# Side-chain swaps in a minibinder against a Bacteroidota DUF2442 domain-containing protein

Target, a DUF2442 domain-containing protein (possibly one domain of it): MRTLAVTEAEYIDQYRLRVTFSDETSQVIDFGPFLLIHPHPQHDKYRKLANFKRFKAERGNVVWGRDWDLIFPVAQLHQGYVGPAVY

Starting minibinder, 93 residues: SLDPKYIEEVKKKAKKFIEKYGIKGEKIASALVDFLVNNPDSKKPPEDLGRIIKKVYKEETGEEKISELVVNNITAFAITVYNEAKEKQALEQ

Predicted structure:
Amino acid sequence: MRTLAVTEAEYIDQYRLRVTFSDETSQVIDFGPFLLIHPHPQHDKYRKLANFKRFKAERGNVVWGRDWDLIFPVAQLHQGYVGPAVY
Amino acid sequence: SLDPKYIEEVKKKAKKFIEKYGIKGEKIASALVDFLVNNPDSKKPPEDLGRIIKKVYKEETGEEKISELVVNNITAFAITVYNEAKEKQALEQ
């Protein structure tokens, strides 16, 4: 597979997941700082841990919600972070 | 590159996704997909797309601020559907 993709995601604790990628590497990602700092009415439910834990690996991404309510760019996760787009 | 029919399909999917946020999706979707098609060698596509979203959003609304969660969601979705269209085209060849 030539495209970088998520192949597996595992819950660790709090807002942390271990994410495994198509190049057989993995990263531990802390989604908490980003989620808690950047509120949005359509995403705020994922601040509740019960909802945060309902992630899945789908179509090469870590996703939340049936309609992909929350996703993050795979290349950022691969580098070990969640953050804003940088100019 | 990507066949025009797939380009239009990707733009349509991106537009629909963007509009879930109450944001006009046509120009943003077009700009993102055109960037991806025309810049296959971009080393940081998420950052490039985020910049485009913010630029077009400001141009259309006059607003500087857009949620970073929304920007990341749109970016990730656009890249995903673009890559899927490329894979679909490659399988047809």
């Amino acid at each position: 597979m030539r495209t970088l993709a998520v192949t597996e995601a595992e819950y660790i604790d709090q807002y942390r997941l271990r994410v495994t990628f198509s190049d057989e590497t993995s990263q531990v990602i802390d989604f908490g700082p980003f989620l808690l700092i950047h509120p949005h009415p359509q995403h705020d439910k994922y601040r509740k841990l019960a909802n945060f834990k309902r992630f899945k690996a789908e179509r090469g991404n870590v996703v939340w919600g049936r309609d992909w309510d929350l996703i993050f760019p795979v290349a950022q996760l691969h580098q070990g972070y969640v953050g804003p787009a940088v100019y | 590159s990507l066949d025009p029919k797939y380009i239009e399909e990707v733009k349509k999917k991106a537009k629909k996704f963007i509009e879930k946020y109450g944001i006009k999706g046509e120009k943003i979707a077009s700009a993102l997909v055109d960037f991806l098609v025309n810049n296959p060698d971009s080393k940081k596509p998420p950052e490039d797309l985020g910049r485009i979203i913010k630029k077009v959003y400001k141009e259309e609304t006059g607003e500087e601020k857009i949620s970073e969660l929304v920007v990341n969601n749109i970016t990730a979705f656009a890249i995903t559907v673009y890559n899927e269209a490329k894979e679909k085209q490659a399988l047809e060849q």

The site consisted largely of target loops, including His38 to Gln42, Asp67 to Pro73 and Gly83 to Val86, with helical Phe34 and His43 alongside. Binder helix 4 supplied most contacts, assisted by helices 1 and 3. All structures were modelled, so every effect on binding is a prediction, not a measurement.

Each variant was compared with the parent sequence, the best design up to that point, and swaps were carried forward only where stated.

## 1. Glu68 to Asn

Glu68, in binder helix 4, lay against target Phe34, His38 and Pro84. With Asn, predicted affinity was essentially unchanged. The amide kept these contacts and hydrogen-bonded to His38, suggesting that the negative charge was dispensable.

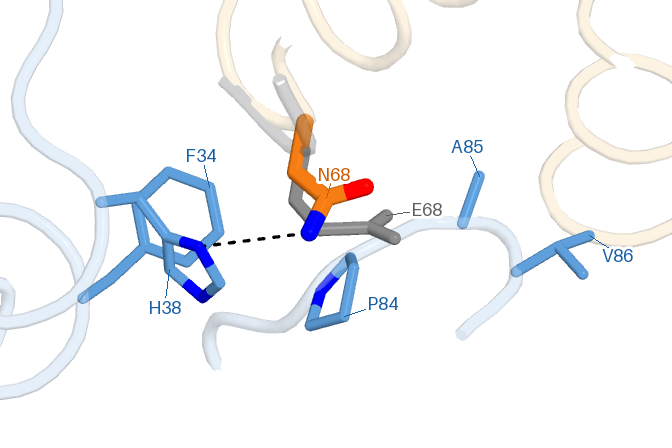
Binder Glu68 (gray) to Asn (orange), with target residues in blue, including Phe34, His38 and Pro84. The close-ups each come from a single predicted structure, whose polar contacts are dashed; the text goes by what most predictions agree on, which may be fewer bonds.

## 2. Lys20 to Arg

Lys20, in helix 1, hydrogen-bonded to the backbone of target Asp67. The modelled interaction got stronger, and Arg20 entered the parent sequence. It kept that bond, packed against Asp67 and bonded through its own backbone to target Gln42. Its broad guanidinium group may have fitted this acidic loop better.

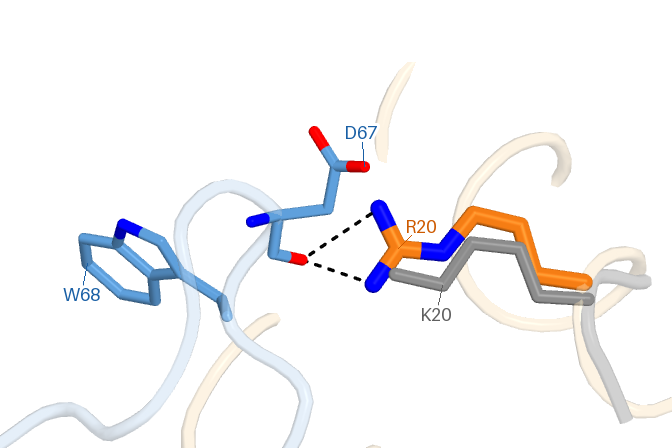
Lys20 to Arg, beside target Asp67 and Trp68.

## 3. Val70 to Ile and Phe77 to Ile

In helix 4, Val70 touched target His40, and Phe77 rested on target Trp68. Predicted affinity was far lower. Ile70 still met His40, but Ile77 only grazed Trp68, and binder Tyr21 lost its hydrogen bond to target His43. Lost aromatic packing was a plausible cause, although neither swap was tested alone.

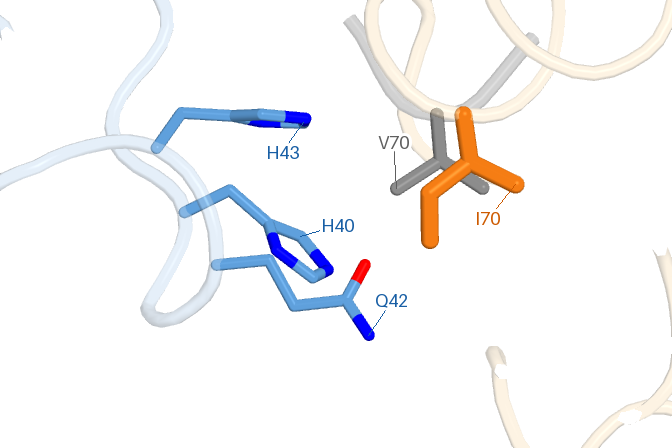
Val70 to Ile, near target His40, Gln42 and His43.

## 4. Tyr21 to His

Tyr21, in helix 1, contacted target His40, Gln42 and His43, hydrogen-bonding to the last. The modelled interaction held steady. His21 touched only Gln42, with a hydrogen bond, so the wider reach of tyrosine appeared unnecessary.

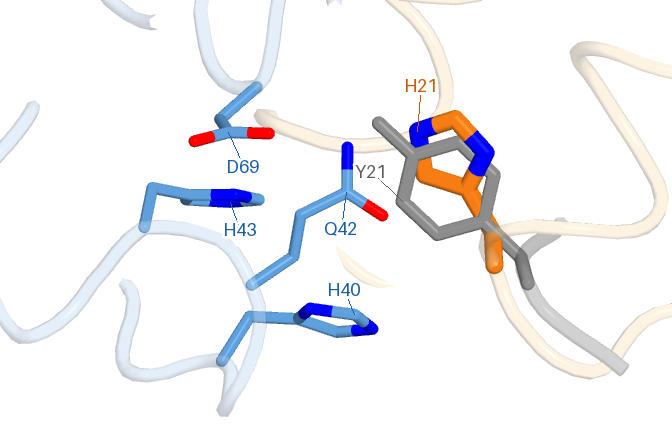
Tyr21 to His, among target His40, Gln42, His43 and Asp69.

## 5. Ser67 to Asn

Ser67, in the loop before helix 4, sat against target His40. The swap was predicted to improve binding and was kept. Asn67 hydrogen-bonded to the backbone of target Pro39, while binder Leu69 and Asn72 gained packing on target Leu70 and Phe34, respectively. The benefit may have come partly from this resettling of helix 4.

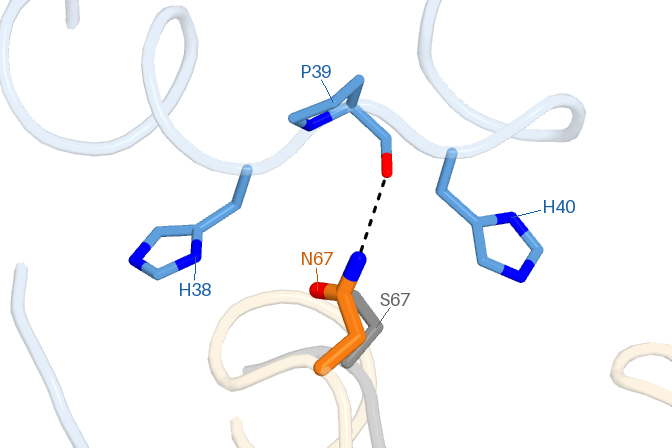
Ser67 to Asn, beside target His38, Pro39 and His40.

## 6. Asn67 to His and Thr80 to Ser

Asn67 bonded to the target Pro39 backbone; Thr80, in helix 4, bonded to target Asn61 and touched Trp68. The modelled interaction became much weaker. Both hydrogen bonds survived, but Ser80, lacking threonine's methyl group, no longer met Trp68. His67 lay along target His38 to His40, and binder Leu69 lost some packing. Either swap could have been responsible.

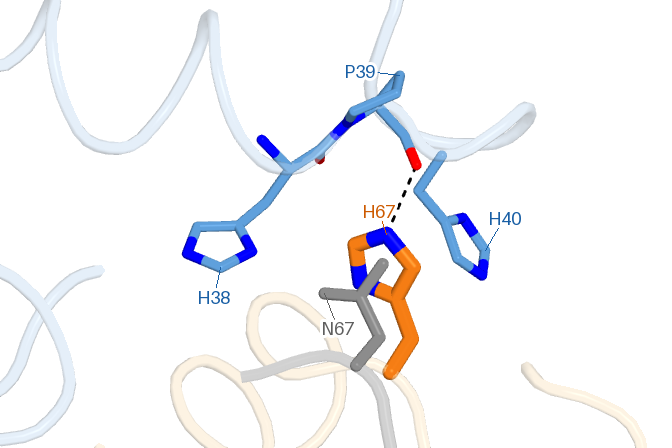
Asn67 to His, with target His38, Pro39 and His40.

## 7. Leu69 to Thr

Leu69, in helix 4, nestled among target Phe34, Leu35, His38, His43, Leu70 and Phe72. Threonine gave far lower predicted affinity. It reached only Phe34 and His43, hydrogen-bonding to the latter. A short, polar side chain probably left this largely hydrophobic pocket underfilled.

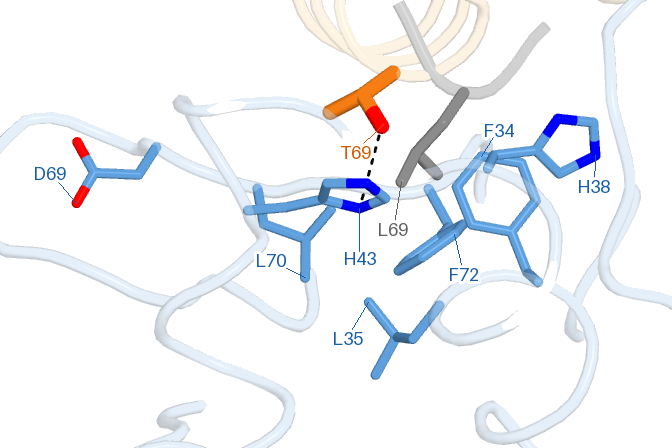
Leu69 to Thr, with target residues including Phe34, Leu35, His43, Leu70 and Phe72.

## 8. Glu68 to His

Glu68 packed against target Phe34, His38 and Pro84. Histidine was predicted to impair binding. It touched the same residues, so local contacts did not explain the result. Elsewhere, binder Glu47 and Asn72 lost hydrogen bonds to target Tyr81 and Gln76, respectively.

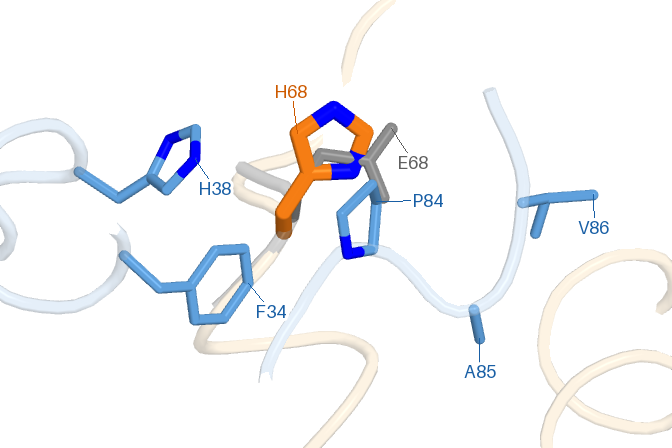
Glu68 to His, near target Phe34, His38 and Pro84.

## 9. Tyr21 to Ser and Val70 to Thr

Both original residues touched target His40, and Tyr21 also hydrogen-bonded to Gln42 and His43. Predicted affinity stayed about level. Ser21 bonded to Gln42 and, through its backbone, to His40, while Thr70 made only glancing contact. Polar contacts may have offset the lost packing.

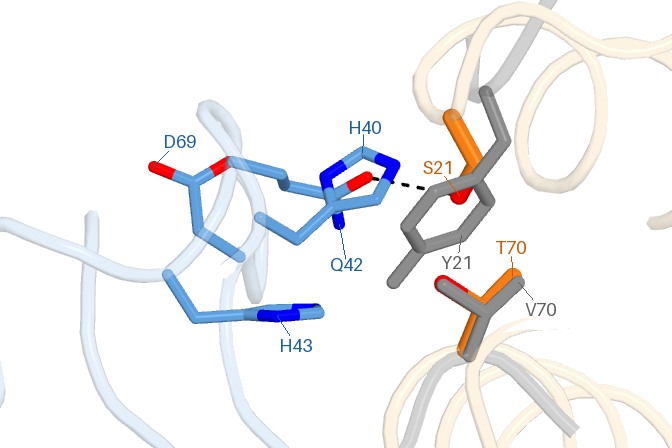
Tyr21 to Ser and Val70 to Thr, with target His40, Gln42 and His43.

## 10. Pro46 to Val and Asn72 to Thr

Pro46, in helix 3, touched target Pro73 and Ala75. Asn72, in helix 4, lay on target Phe34 and Pro73 and hydrogen-bonded to Gln76 and the Gly83 backbone. Together the swaps strengthened the modelled interaction, and both were retained.

Val46 packed against target Pro73 and Ala85. Thr72 preserved the packing of Asn72 and bonded to the backbones of target Gly83 and Ala85. Closer engagement of this C-terminal loop may have helped, though the two contributions were not separated.

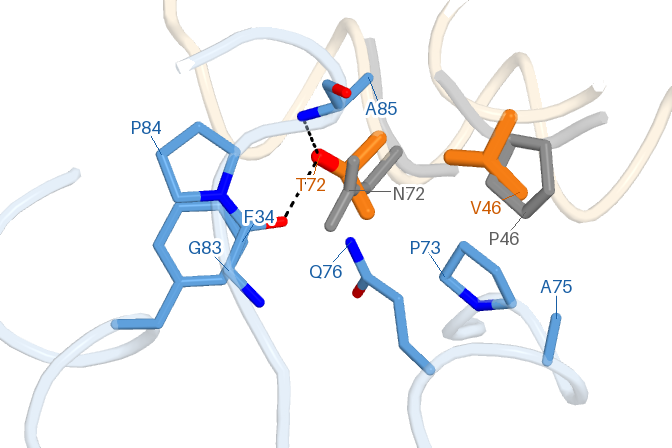
Pro46 to Val and Asn72 to Thr, with target residues including Phe34, Pro73, Gly83 and Ala85.

## 11. Glu47 to Asn and Asn73 to Asp

Glu47, in helix 3, skimmed target Ala85 and Val86. Asn73, in helix 4, contacted target Leu70 and Ile71 and hydrogen-bonded to the Ile71 backbone. Predicted affinity was far lower, and the binder could not be placed reliably, leaving its contacts unknown. Aspartate lacks the amide's hydrogen-bond donor and might have buried a charge, but this swap was not isolated.

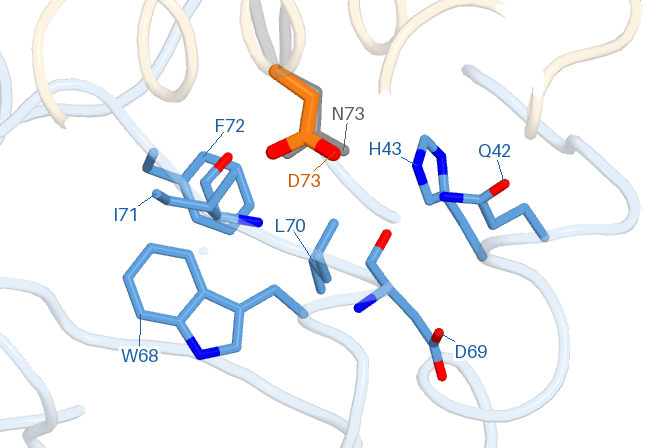
Asn73 to Asp, overlaid on the parent's pose near target Asp69, Leu70 and Ile71.

## 12. Glu47 to Asp

Glu47 made only marginal contact with target Ala85 and Val86. Shortening it left the modelled interaction much the same. Asp47 packed against both and bonded to the Val86 backbone, but binder Val46 and Arg51 lost contact with that loop, perhaps cancelling any gain.

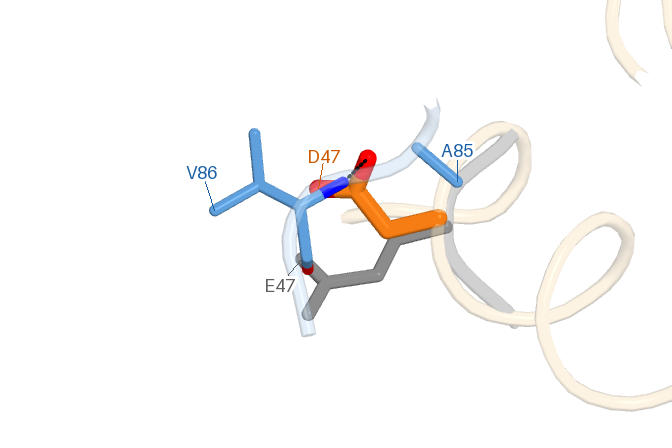
Glu47 to Asp, beside target Ala85 and Val86.

## 13. Glu68 to Tyr

Glu68 still rested on target Phe34, His38 and Pro84. Tyrosine gave comparable predicted affinity. Its ring met the same partners, so the extra bulk apparently added little.

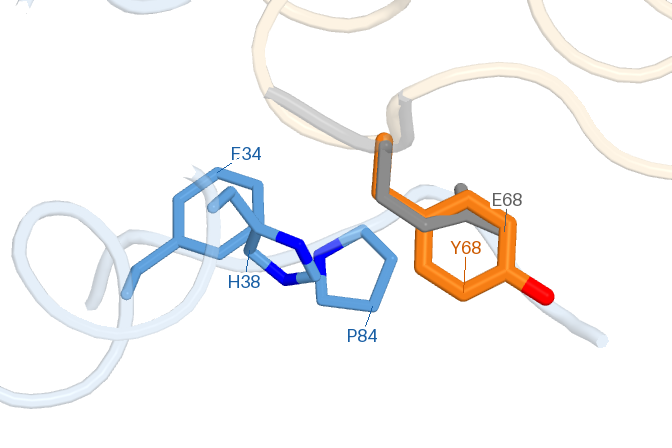
Glu68 to Tyr, against target Phe34, His38 and Pro84.

## 14. Asn67 to Ser

Asn67 hydrogen-bonded to the backbone of target Pro39. Restoring serine had little predicted effect on binding. Ser67 lacked the bond and merely brushed target His38, while binder Thr72 traded its hydrogen bonds for packing on target Pro84 and Ala85. The earlier advantage of asparagine thus seemed to depend on the surrounding sequence.

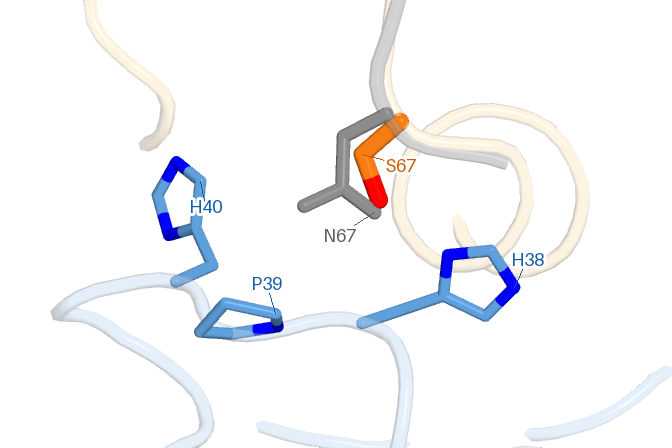
Asn67 to Ser, near target His38, Pro39 and His40.

## 15. Arg20 to Lys and Asn73 to Thr

Arg20 now touched target Gln42 and Asp67 and formed a salt bridge with Asp69; Asn73 engaged target Leu70 and Ile71. The modelled interaction was about as strong as before. The salt bridge and Leu70 contact disappeared, but Lys20 and Thr73 still bonded to the backbones of Asp67 and Ile71, respectively. Keeping those bonds may have sufficed in this parent sequence.

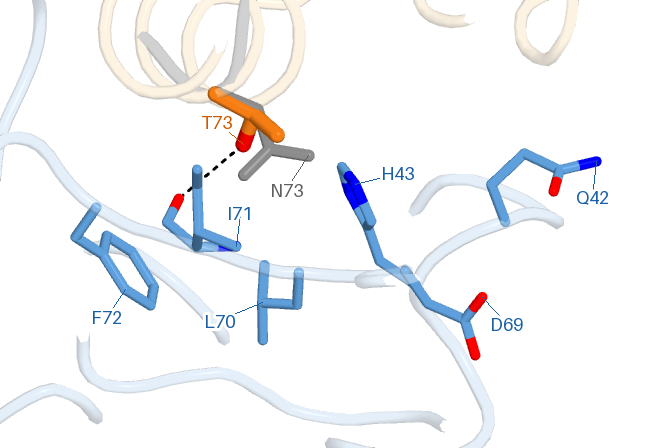
Asn73 to Thr, beside target Leu70, Ile71 and Phe72.

## 16. Asn67 to Glu and Glu68 to Asn

Asn67 bonded to target Pro39, and Glu68 touched target Phe34, His38 and Pro84. The pair was predicted to impair binding severely. Glu67 lay against target His40 without the backbone bond, and Asn68 lost His38. Asn68 had been tolerated in an earlier parent, as had loss of the bond in variant 14, which cast suspicion on the carboxylate at 67 or on the combination.

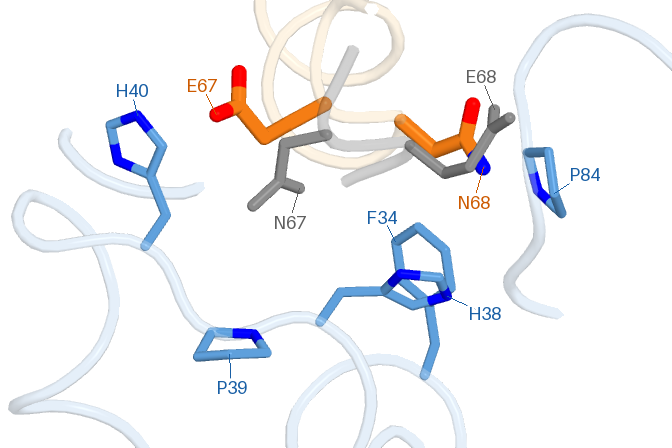
Asn67 to Glu and Glu68 to Asn, with target Phe34, His38, Pro39, His40 and Pro84.

## 17. Glu47 to Asn and Leu69 to Val

Glu47 lay at the fringe of target Ala85 and Val86, while Leu69 filled the pocket around target Phe34. Predicted affinity was lower. Asn47 remained peripheral, and Val69 no longer reached target Leu35, Leu70 or Phe72. As in variant 7, an underfilled pocket was the likely cause, though Asn47 could have contributed.

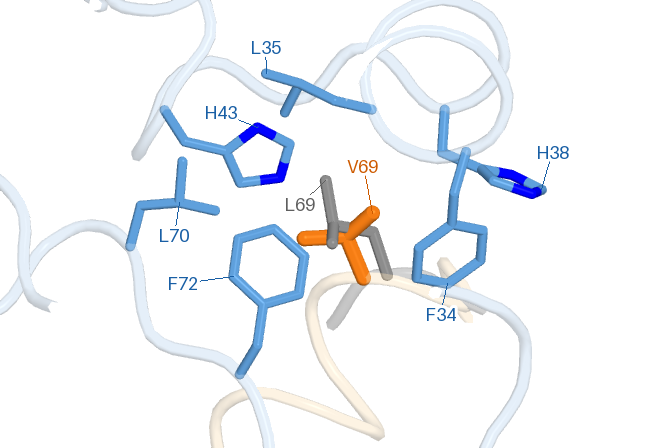
Leu69 to Val, among target Phe34, Leu35, His38, His43, Leu70 and Phe72.

## The best design and what the target favors

Variant 10 was the best overall, with far higher predicted affinity than the start and a confidently modelled interface. It carried Lys20 to Arg, Pro46 to Val, Ser67 to Asn and Asn72 to Thr.

Final sequence: SLDPKYIEEVKKKAKKFIERYGIKGEKIASALVDFLVNNPDSKKPVEDLGRIIKKVYKEETGEEKINELVVTNITAFAITVYNEAKEKQALEQ

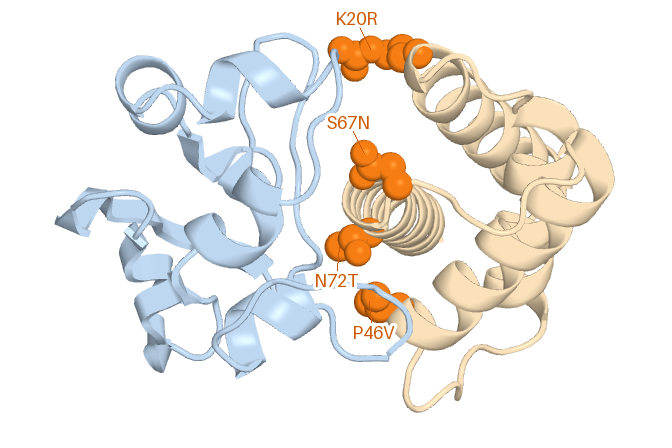
The final complex, with the target pale blue, the binder pale orange and the changed side chains as orange spheres.

The predictions favored a binder anchored by helix 4, most clearly through a leucine at 69 large enough to fill the target's hydrophobic pocket. Paired swaps also suggested keeping Phe77 and Thr80 against target Trp68, a neutral hydrogen-bonding residue at 73, and Val46 with Thr72 beside the target's C-terminal loop. Arg20 and Asn67 helped when introduced but later appeared replaceable. Binder positions 21 and 47 tolerated some change, and 68 accepted Glu, Asn or Tyr.

The predictions disfavored shorter side chains at 69, histidine at 68, and the combinations that placed an acid at 67 or 73 or reduced packing on target Trp68.